# Designing a nanobody against ribosomal protein bS16

The surface to be covered is a largely helical patch of bS16, a protein of the bacterial small ribosomal subunit. It mixes nonpolar, polar and charged side chains. The binder is a 113-residue nanobody with three variable loops, CDR1, CDR2 and CDR3.

Target sequence: MSVRIRLTKVGKKHQVSFRIVAQDAKSKRDGKFLENLGFYNPHAKPELKIKDDRMNFWILRGAKPTEAVTKLLSELNDKRRTTNAKPEEKSSIRP

Starting nanobody: DVQLQASGGGSVQAGGSLRLSCVASQNISENWQLGWYRQVPGSQRERVALIGALILSFAGSVEGRFTISRDNAKNSIYLQMNNLKPEDSAVYYCRAESRGVYWGQGTQVTVSS

Modelled complex:
């Protein structure tokens, strides 16, 4: 069984949001899925929630994220790096 | 079978920094989940930081102070610990997960006030 990590649509046409799911590669995008791994709301206040341990569990077992999911995870990682790697801030002071 | 060797622990004053290293005995695939855990006597081992293929994660208690990185050329992962506090004192373990779970031997970090 080949597993993908995909976005599936939820909600109405004017308020589309997404589940992030582990899914058999043979399943249709919005069909049955194996596990819900998170949520993405792209609208006015974008919100991304990831079940980190479950996402890593599937990736470890060979699940392949789509390009869209990979981009979202990359953006999340960038935010997490910025929060945790606070550089010495002297941007207002120049030598 | 993967062996992990952790190092870099030591004693430091509060506010100081340490960098922990963990070297794997073989190449680590990008898909592997790598991380650092810590334990004080009498408590459960606590996750400190994870670095997977696509996910970074940190414990709330170390947010803004610790960073994790990987050097694939050296089969190593690192934990940079800044602004250390006495409550960060613990034995730190590196962990790798692939088809199995592998733990390094601990390295002691002691932060004095």
């Amino acid at each position: 069984m080949s597993v993908r990590i995909r976005l599936t649509k939820v909600g109405k046409k004017h308020q589309v949001s997404f589940r992030i799911v582990a899914q058999d590669a043979k399943s249709k995008r919005d069909g049955k899925f194996l596990e819900n791994l998170g949520f993405y709301n792209p609208h006015a206040k974008p919100e991304l929630k990831i079940k980190d341990d479950r996402m890593n569990f599937w990736i470890l077992r060979g699940a392949k994220p789509t390009e869209a999911v990979t981009k979202l995870l990359s953006e999340l990682n960038d935010k997490r790096r910025t929060t945790n790697a606070k550089p010495e801030e002297k941007s207002s002071i120049r030598p | 079978d993967v062996q992990l060797q952790a190092s870099g622990g030591g004693s430091v004053q509060a506010g100081g920094s340490l960098r922990l290293s963990c070297v794997a005995s073989q190449n680590i695939s990008e898909n592997w989940q790598l991380g650092w855990y810590r334990q004080v006597p009498g408590s459960q081992r606590e996750r400190v930081a994870l670095i997977g293929a696509l996910i970074l994660s940190f414990a709330g208690s170390v947010e803004g102070r610790f960073t994790i990185s990987r050097d694939n050329a050296k089969n190593s992962i690192y934990l940079q610990m800044n602004n250390l506090k006495p409550e960060d004192s613990a034995v730190y373990y590196c962990r790798a997960e692939s088809r199995g779970v592998y733990w390094g031997q601990g390295t002691q970090v002691t932060v004095s006030s």

Residues are numbered sequentially along each chain, not by an antibody scheme. All structures and binding effects described here are calculated, not measured. Each variant is built on and compared with the baseline, the best design so far. The first baseline is the starting nanobody, which has no reliably modelled position on the target.

## 1. Asn31→Lys + Ile55→Gly + Ser98→Lys

This variant, with a change in each CDR, underperforms in silico. Neither it nor the baseline docks convincingly, so contacts cannot explain the difference. The starting sequence is retained.

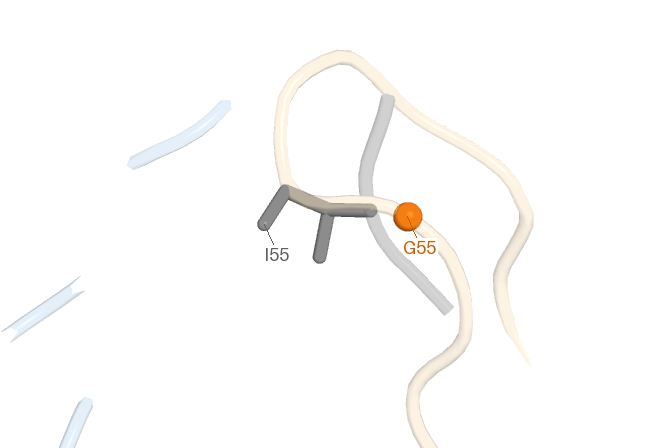
Ile55→Gly, with the old binder laid onto the new pose and the old side chain gray, the new orange and target residues blue, though none is near enough to draw here. The close-ups each come from a single predicted structure, whose polar contacts are dashed; the discussion ignores those that don't recur across predictions.

## 2. Ile55→Leu

This CDR2 change brings a large predicted gain and becomes the baseline. A defined complex appears, with Leu55 resting against the target's helical Asp52 and Met55. Leucine and isoleucine are isomers, so shape probably matters more than hydrophobicity: moving the branch away from the backbone may let the side chain settle against the methionine.

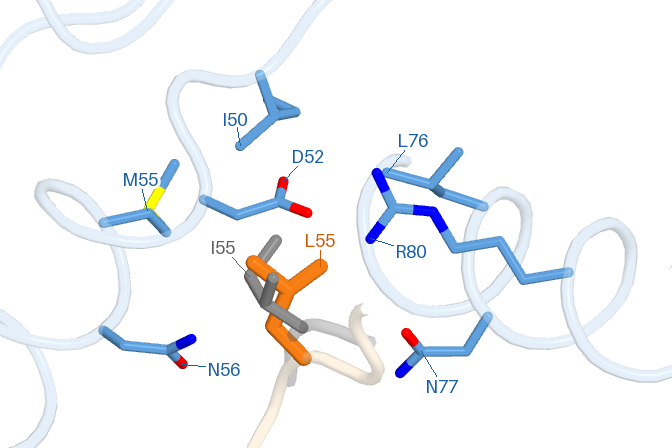
Ile55→Leu among target Ile50, Asp52, Met55, Asn56, Leu76, Asn77 and Arg80.

## 3. Gln33→Ala + Leu54→Val + Ser98→Tyr

Together these changes are expected to hurt, and the baseline stands. In CDR1, position 33 exchanges contact with target Asn56 for Leu60. In CDR2, Val54 keeps the backbone hydrogen bond to target Asn77 and the contact with Ile59, but meets Leu73 instead of Pro65. In CDR3, Ser98 grazes target Leu60, whereas tyrosine finds no lasting partner. The shorter valine may fill its nonpolar site less well, but no single change can be blamed.

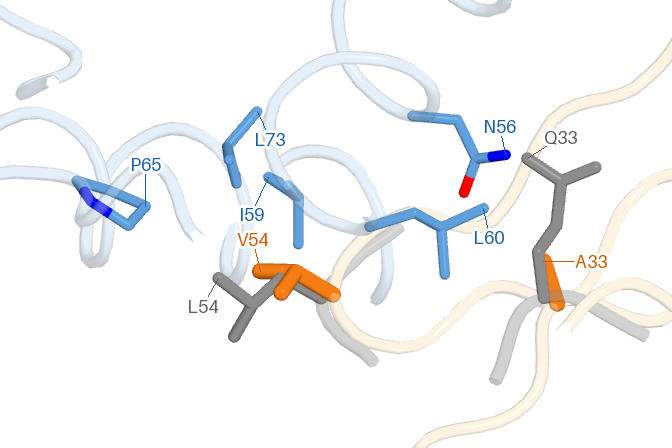
Leu54→Val and Gln33→Ala with target Asn56, Ile59, Leu60, Pro65 and Leu73.

## 4. Ala53→Tyr + Leu55→Met + Leu56→His

A large predicted loss follows these CDR2 changes, which are discarded. In the baseline, Ala53 has no stable contact, Leu55 meets target Asp52 and Met55, and Leu56 lies against target Asn77 and Arg81 while its backbone hydrogen-bonds to Asn77 and Arg80. The variant has no dependable pose. Replacing both leucines and adding a bulky ring plausibly spoils the loop's fit.

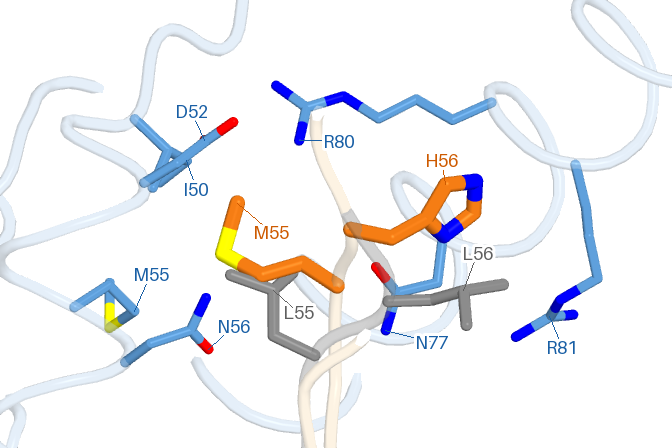
Leu55→Met and Leu56→His near target Asp52, Met55, Asn77, Arg80 and Arg81.

## 5. Leu56→Thr

The threonine variant underperforms badly in silico, so leucine stays. The backbone hydrogen bonds to target Asn77 and Arg80 survive, and a hydrogen bond to Arg81 appears, but the packing against Asn77 and Arg81 is lost. Arginine has a hydrocarbon stem beneath its charged tip, and covering it with leucine seems worth more than the added polar contact.

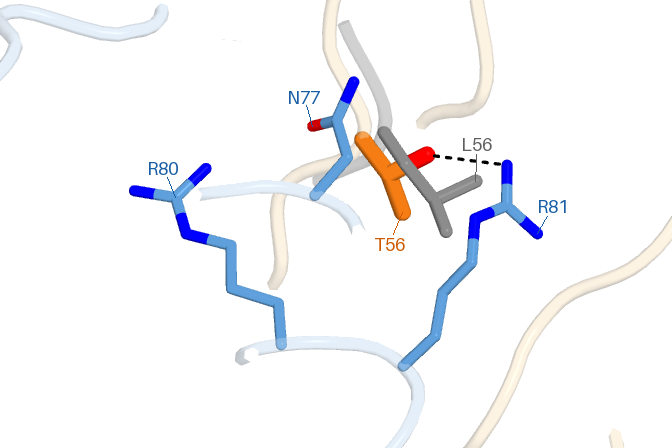
Leu56→Thr beside target Asn77, Arg80 and Arg81.

## 6. Asn31→Gln

Lengthening this CDR1 side chain is predicted to be neutral and is not carried forward. Both amides only brush target Leu60, consistent with a position at the rim of the interface.

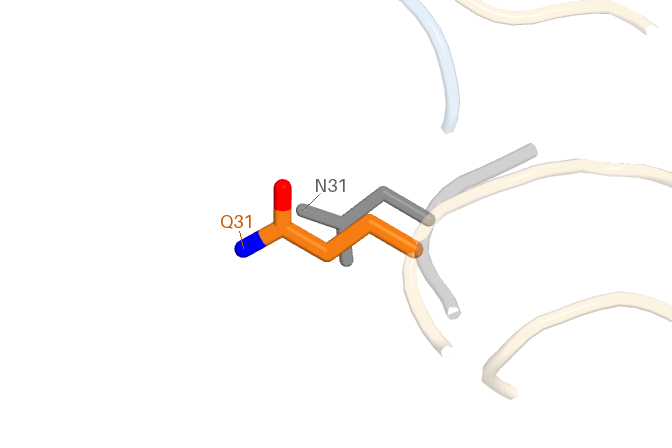
Asn31→Gln, with no target residue near enough to draw.

## 7. Ser98→Phe

In silico, this CDR3 variant is about level with the baseline, which remains in place. A phenyl ring could in principle cover target Leu60, but it makes only the glancing contact that serine does. Added hydrophobicity appears to offer little without a close fit.

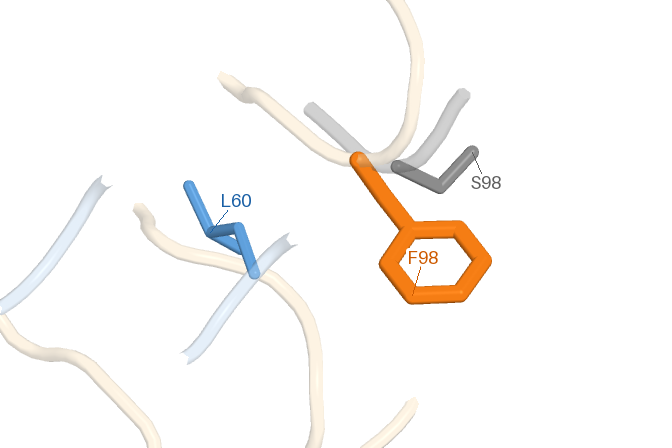
Ser98→Phe next to target Leu60.

## 8. Ala53→Asn + Leu54→Gly + Leu55→Ile

This combination is expected to hurt severely and is dropped. No reliable complex remains. Glycine removes the side chain that meets target Ile59 and Pro65, while isoleucine reverses the change of variant 2. Either could account for the result, and the role of asparagine at the previously non-contacting position 53 is unresolved.

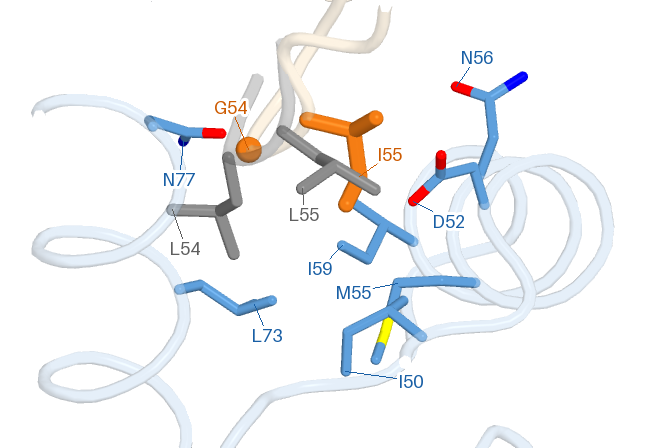
Leu55→Ile and Leu54→Gly near target Asp52, Met55, Ile59, Leu73 and Asn77.

## 9. Leu55→Val + Leu56→Arg + Ser57→Tyr

The result is a large predicted loss, leaving the baseline unchanged. The model no longer places the binder with confidence, and the contacts of both leucines go, along with Ser57's hydrogen bond to target Asp52. Each change is suspect: valine branches like isoleucine, arginine brings positive charge toward target Arg80 and Arg81, and tyrosine is far larger than serine.

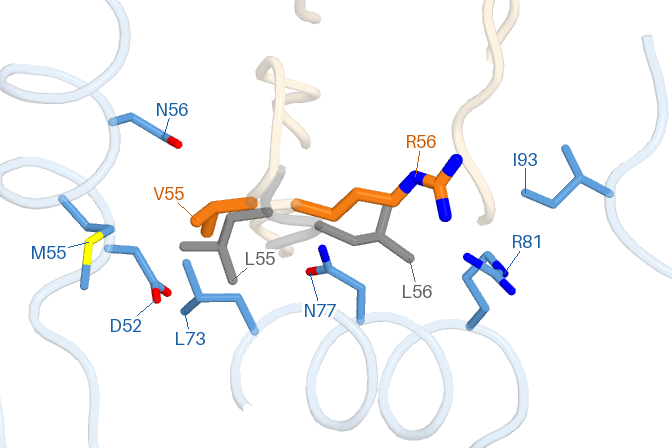
Leu55→Val and Leu56→Arg near target Asp52, Met55, Asn77 and Arg81.

## 10. Ser57→Lys

Lysine at this CDR2 position is expected to hurt greatly and is not kept. Serine both touches and hydrogen-bonds to target Asp52. Although lysine could pair with an aspartate, the variant lacks a credible pose, suggesting that the site needs a short side chain more than an opposite charge.

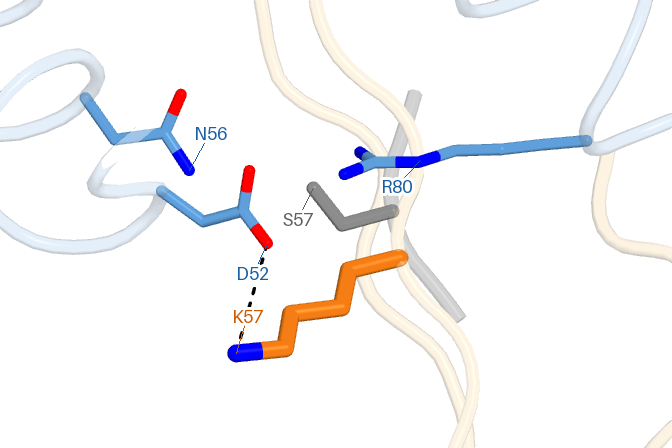
Ser57→Lys with target Asp52, Asn56 and Arg80.

## 11. Ala53→Pro

This variant outperforms the baseline in silico and replaces it. Where alanine has no steady partner, the proline ring lies against target Ile59 and Leu60, nonpolar neighbours on a helix. Proline also restricts the backbone and may help hold CDR2 in a suitable shape.

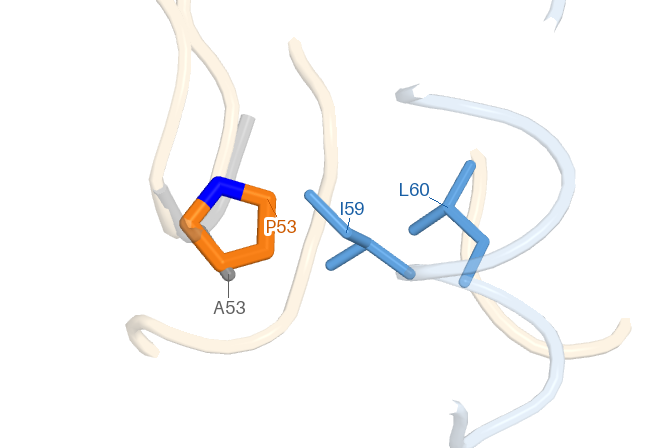
Ala53→Pro beside target Ile59 and Leu60.

## 12. Ser57→Glu

Glutamate produces a large predicted loss, and serine is retained. The defined pose disappears, and with it the hydrogen bond to target Asp52. Repulsion from that aspartate may contribute, but since lysine also fares poorly, excess length is the simpler shared explanation.

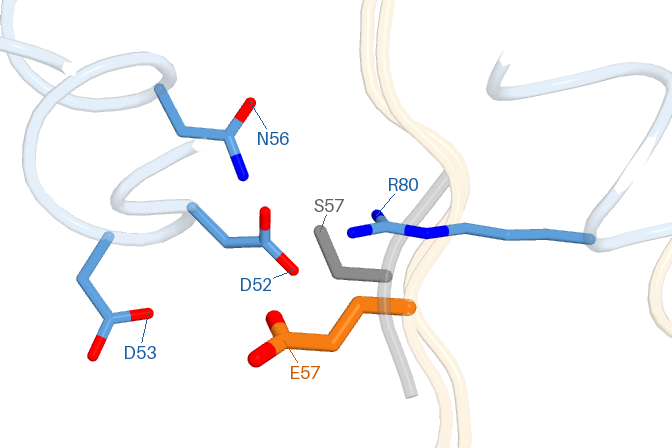
Ser57→Glu with target Asp52, Asp53, Asn56 and Arg80.

## 13. Ser57→Asn

Asparagine underperforms by a wide margin in silico and is set aside. It still touches and hydrogen-bonds to target Asp52. Elsewhere, binder Leu54 gains contact with target Leu73 and binder Glu63 with target Thr83, while binder Gly64 loses its backbone hydrogen bond to target Asn84. These shifts hint that even a modestly larger residue displaces the binder, though they do not explain the size of the loss.

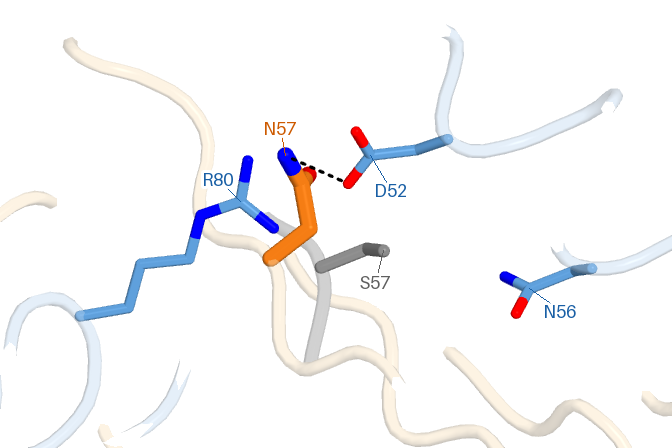
Ser57→Asn with target Asp52, Asn56 and Arg80.

## 14. Gln33→Ala

Made alone, this CDR1 change is expected to help, and it enters the baseline. Glutamine now touches target Asn56 and Leu60, whereas alanine touches only Leu60. The backbone hydrogen bond from binder Gly64 to target Asn84 also goes. Lost contacts do not explain a gain, but a methyl group may suit the leucine better than a long polar side chain. The loss in variant 3 thus probably arises from its other changes, although the baseline differs.

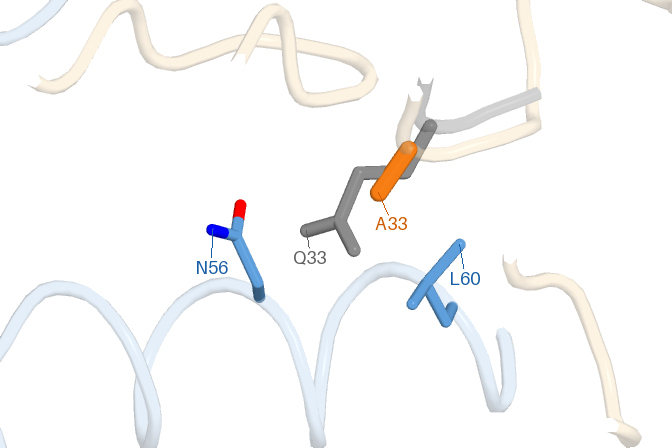
Gln33→Ala beside target Asn56 and Leu60.

## 15. Gly52→Ile

A large predicted loss accompanies this CDR2 change, so glycine stays. Glycine scarcely reaches target Asn56, while isoleucine presses against Asn56 and Ile59. However, binder Pro53 loses contact with target Leu60, binder Leu54 with target Ile59, and binder Leu56 its packing against target Arg80. The new side chain seems to act as a wedge, lifting its neighbours away.

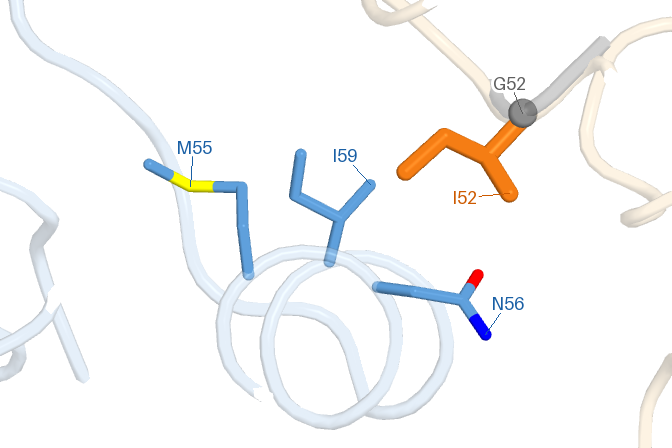
Gly52→Ile against target Met55, Asn56 and Ile59.

## 16. Ile28→Leu + Glu30→Asp + Phe58→Tyr

These conservative changes give a predicted gain and are adopted. CDR1 positions 28 and 30 have no persistent target contact before or after. In CDR2, tyrosine lies against target Asn84 as phenylalanine does. Framework Thr67 trades packing against target Asn84 and Ala85 for a hydrogen bond to the Asn84 backbone. Tyrosine's hydroxyl may suit this polar edge, but the credit cannot be assigned to one change.

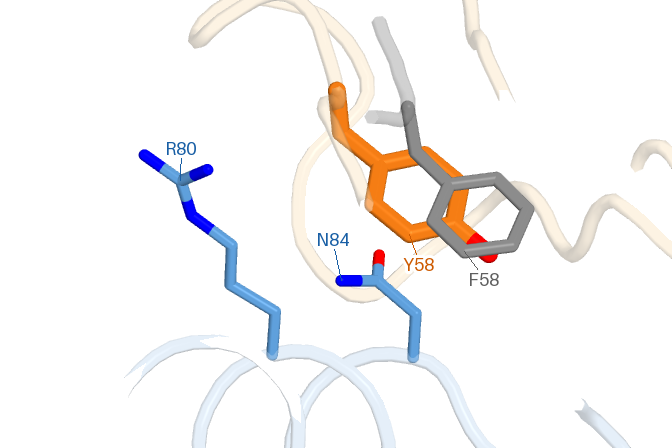
Phe58→Tyr near target Arg80 and Asn84.

## The resulting design

Variant 16 is the best overall, far outperforming the start in silico, with a confidently modelled interface. It carries Ile28→Leu + Glu30→Asp + Gln33→Ala + Ala53→Pro + Ile55→Leu + Phe58→Tyr.

Final nanobody: DVQLQASGGGSVQAGGSLRLSCVASQNLSDNWALGWYRQVPGSQRERVALIGPLLLSYAGSVEGRFTISRDNAKNSIYLQMNNLKPEDSAVYYCRAESRGVYWGQGTQVTVSS

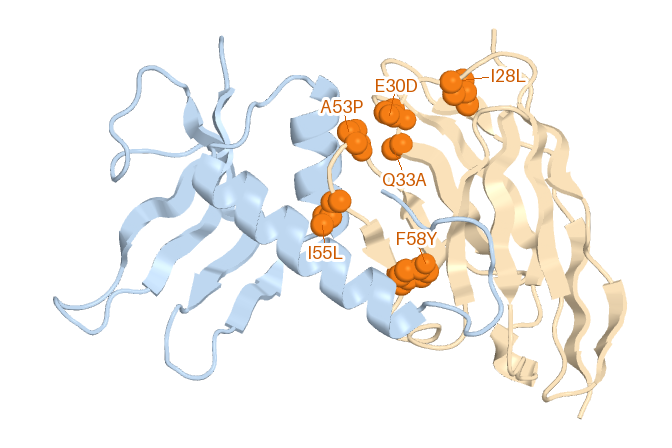
The final complex, with the target pale blue, the binder pale orange and side chains that differ from the start shown as orange spheres.

## What this target wants from a binder

The predictions favor an interface carried by CDR2. Binder Pro53 and Leu54 supply nonpolar cover for target Ile59, Leu60 and Pro65, and Leu55 fits against target Asp52 and Met55. Binder Leu56 covers target Asn77, Arg80 and Arg81, while backbone hydrogen bonds from positions 54 and 56 secure the loop. Position 57 favors a small hydrogen-bond donor, serine, facing target Asp52, and an aromatic ring at 58 meets target Asn84.

Around this core, binder Ala33 and Glu97 touch target Leu60. In the framework, Arg47 forms a salt bridge with target Asp53, and Glu63, Thr67 and Gln80 meet target Thr83, Asn84 and Lys86, respectively, though none of these framework positions is varied.

The predictions favor keeping binder positions 33, 52 and 57 small, and avoiding isoleucine at 55 or a short polar replacement for Leu56. Enlarging 31 or 98 alone offers no apparent benefit. On this surface, close fit appears to matter more than added bulk or charge.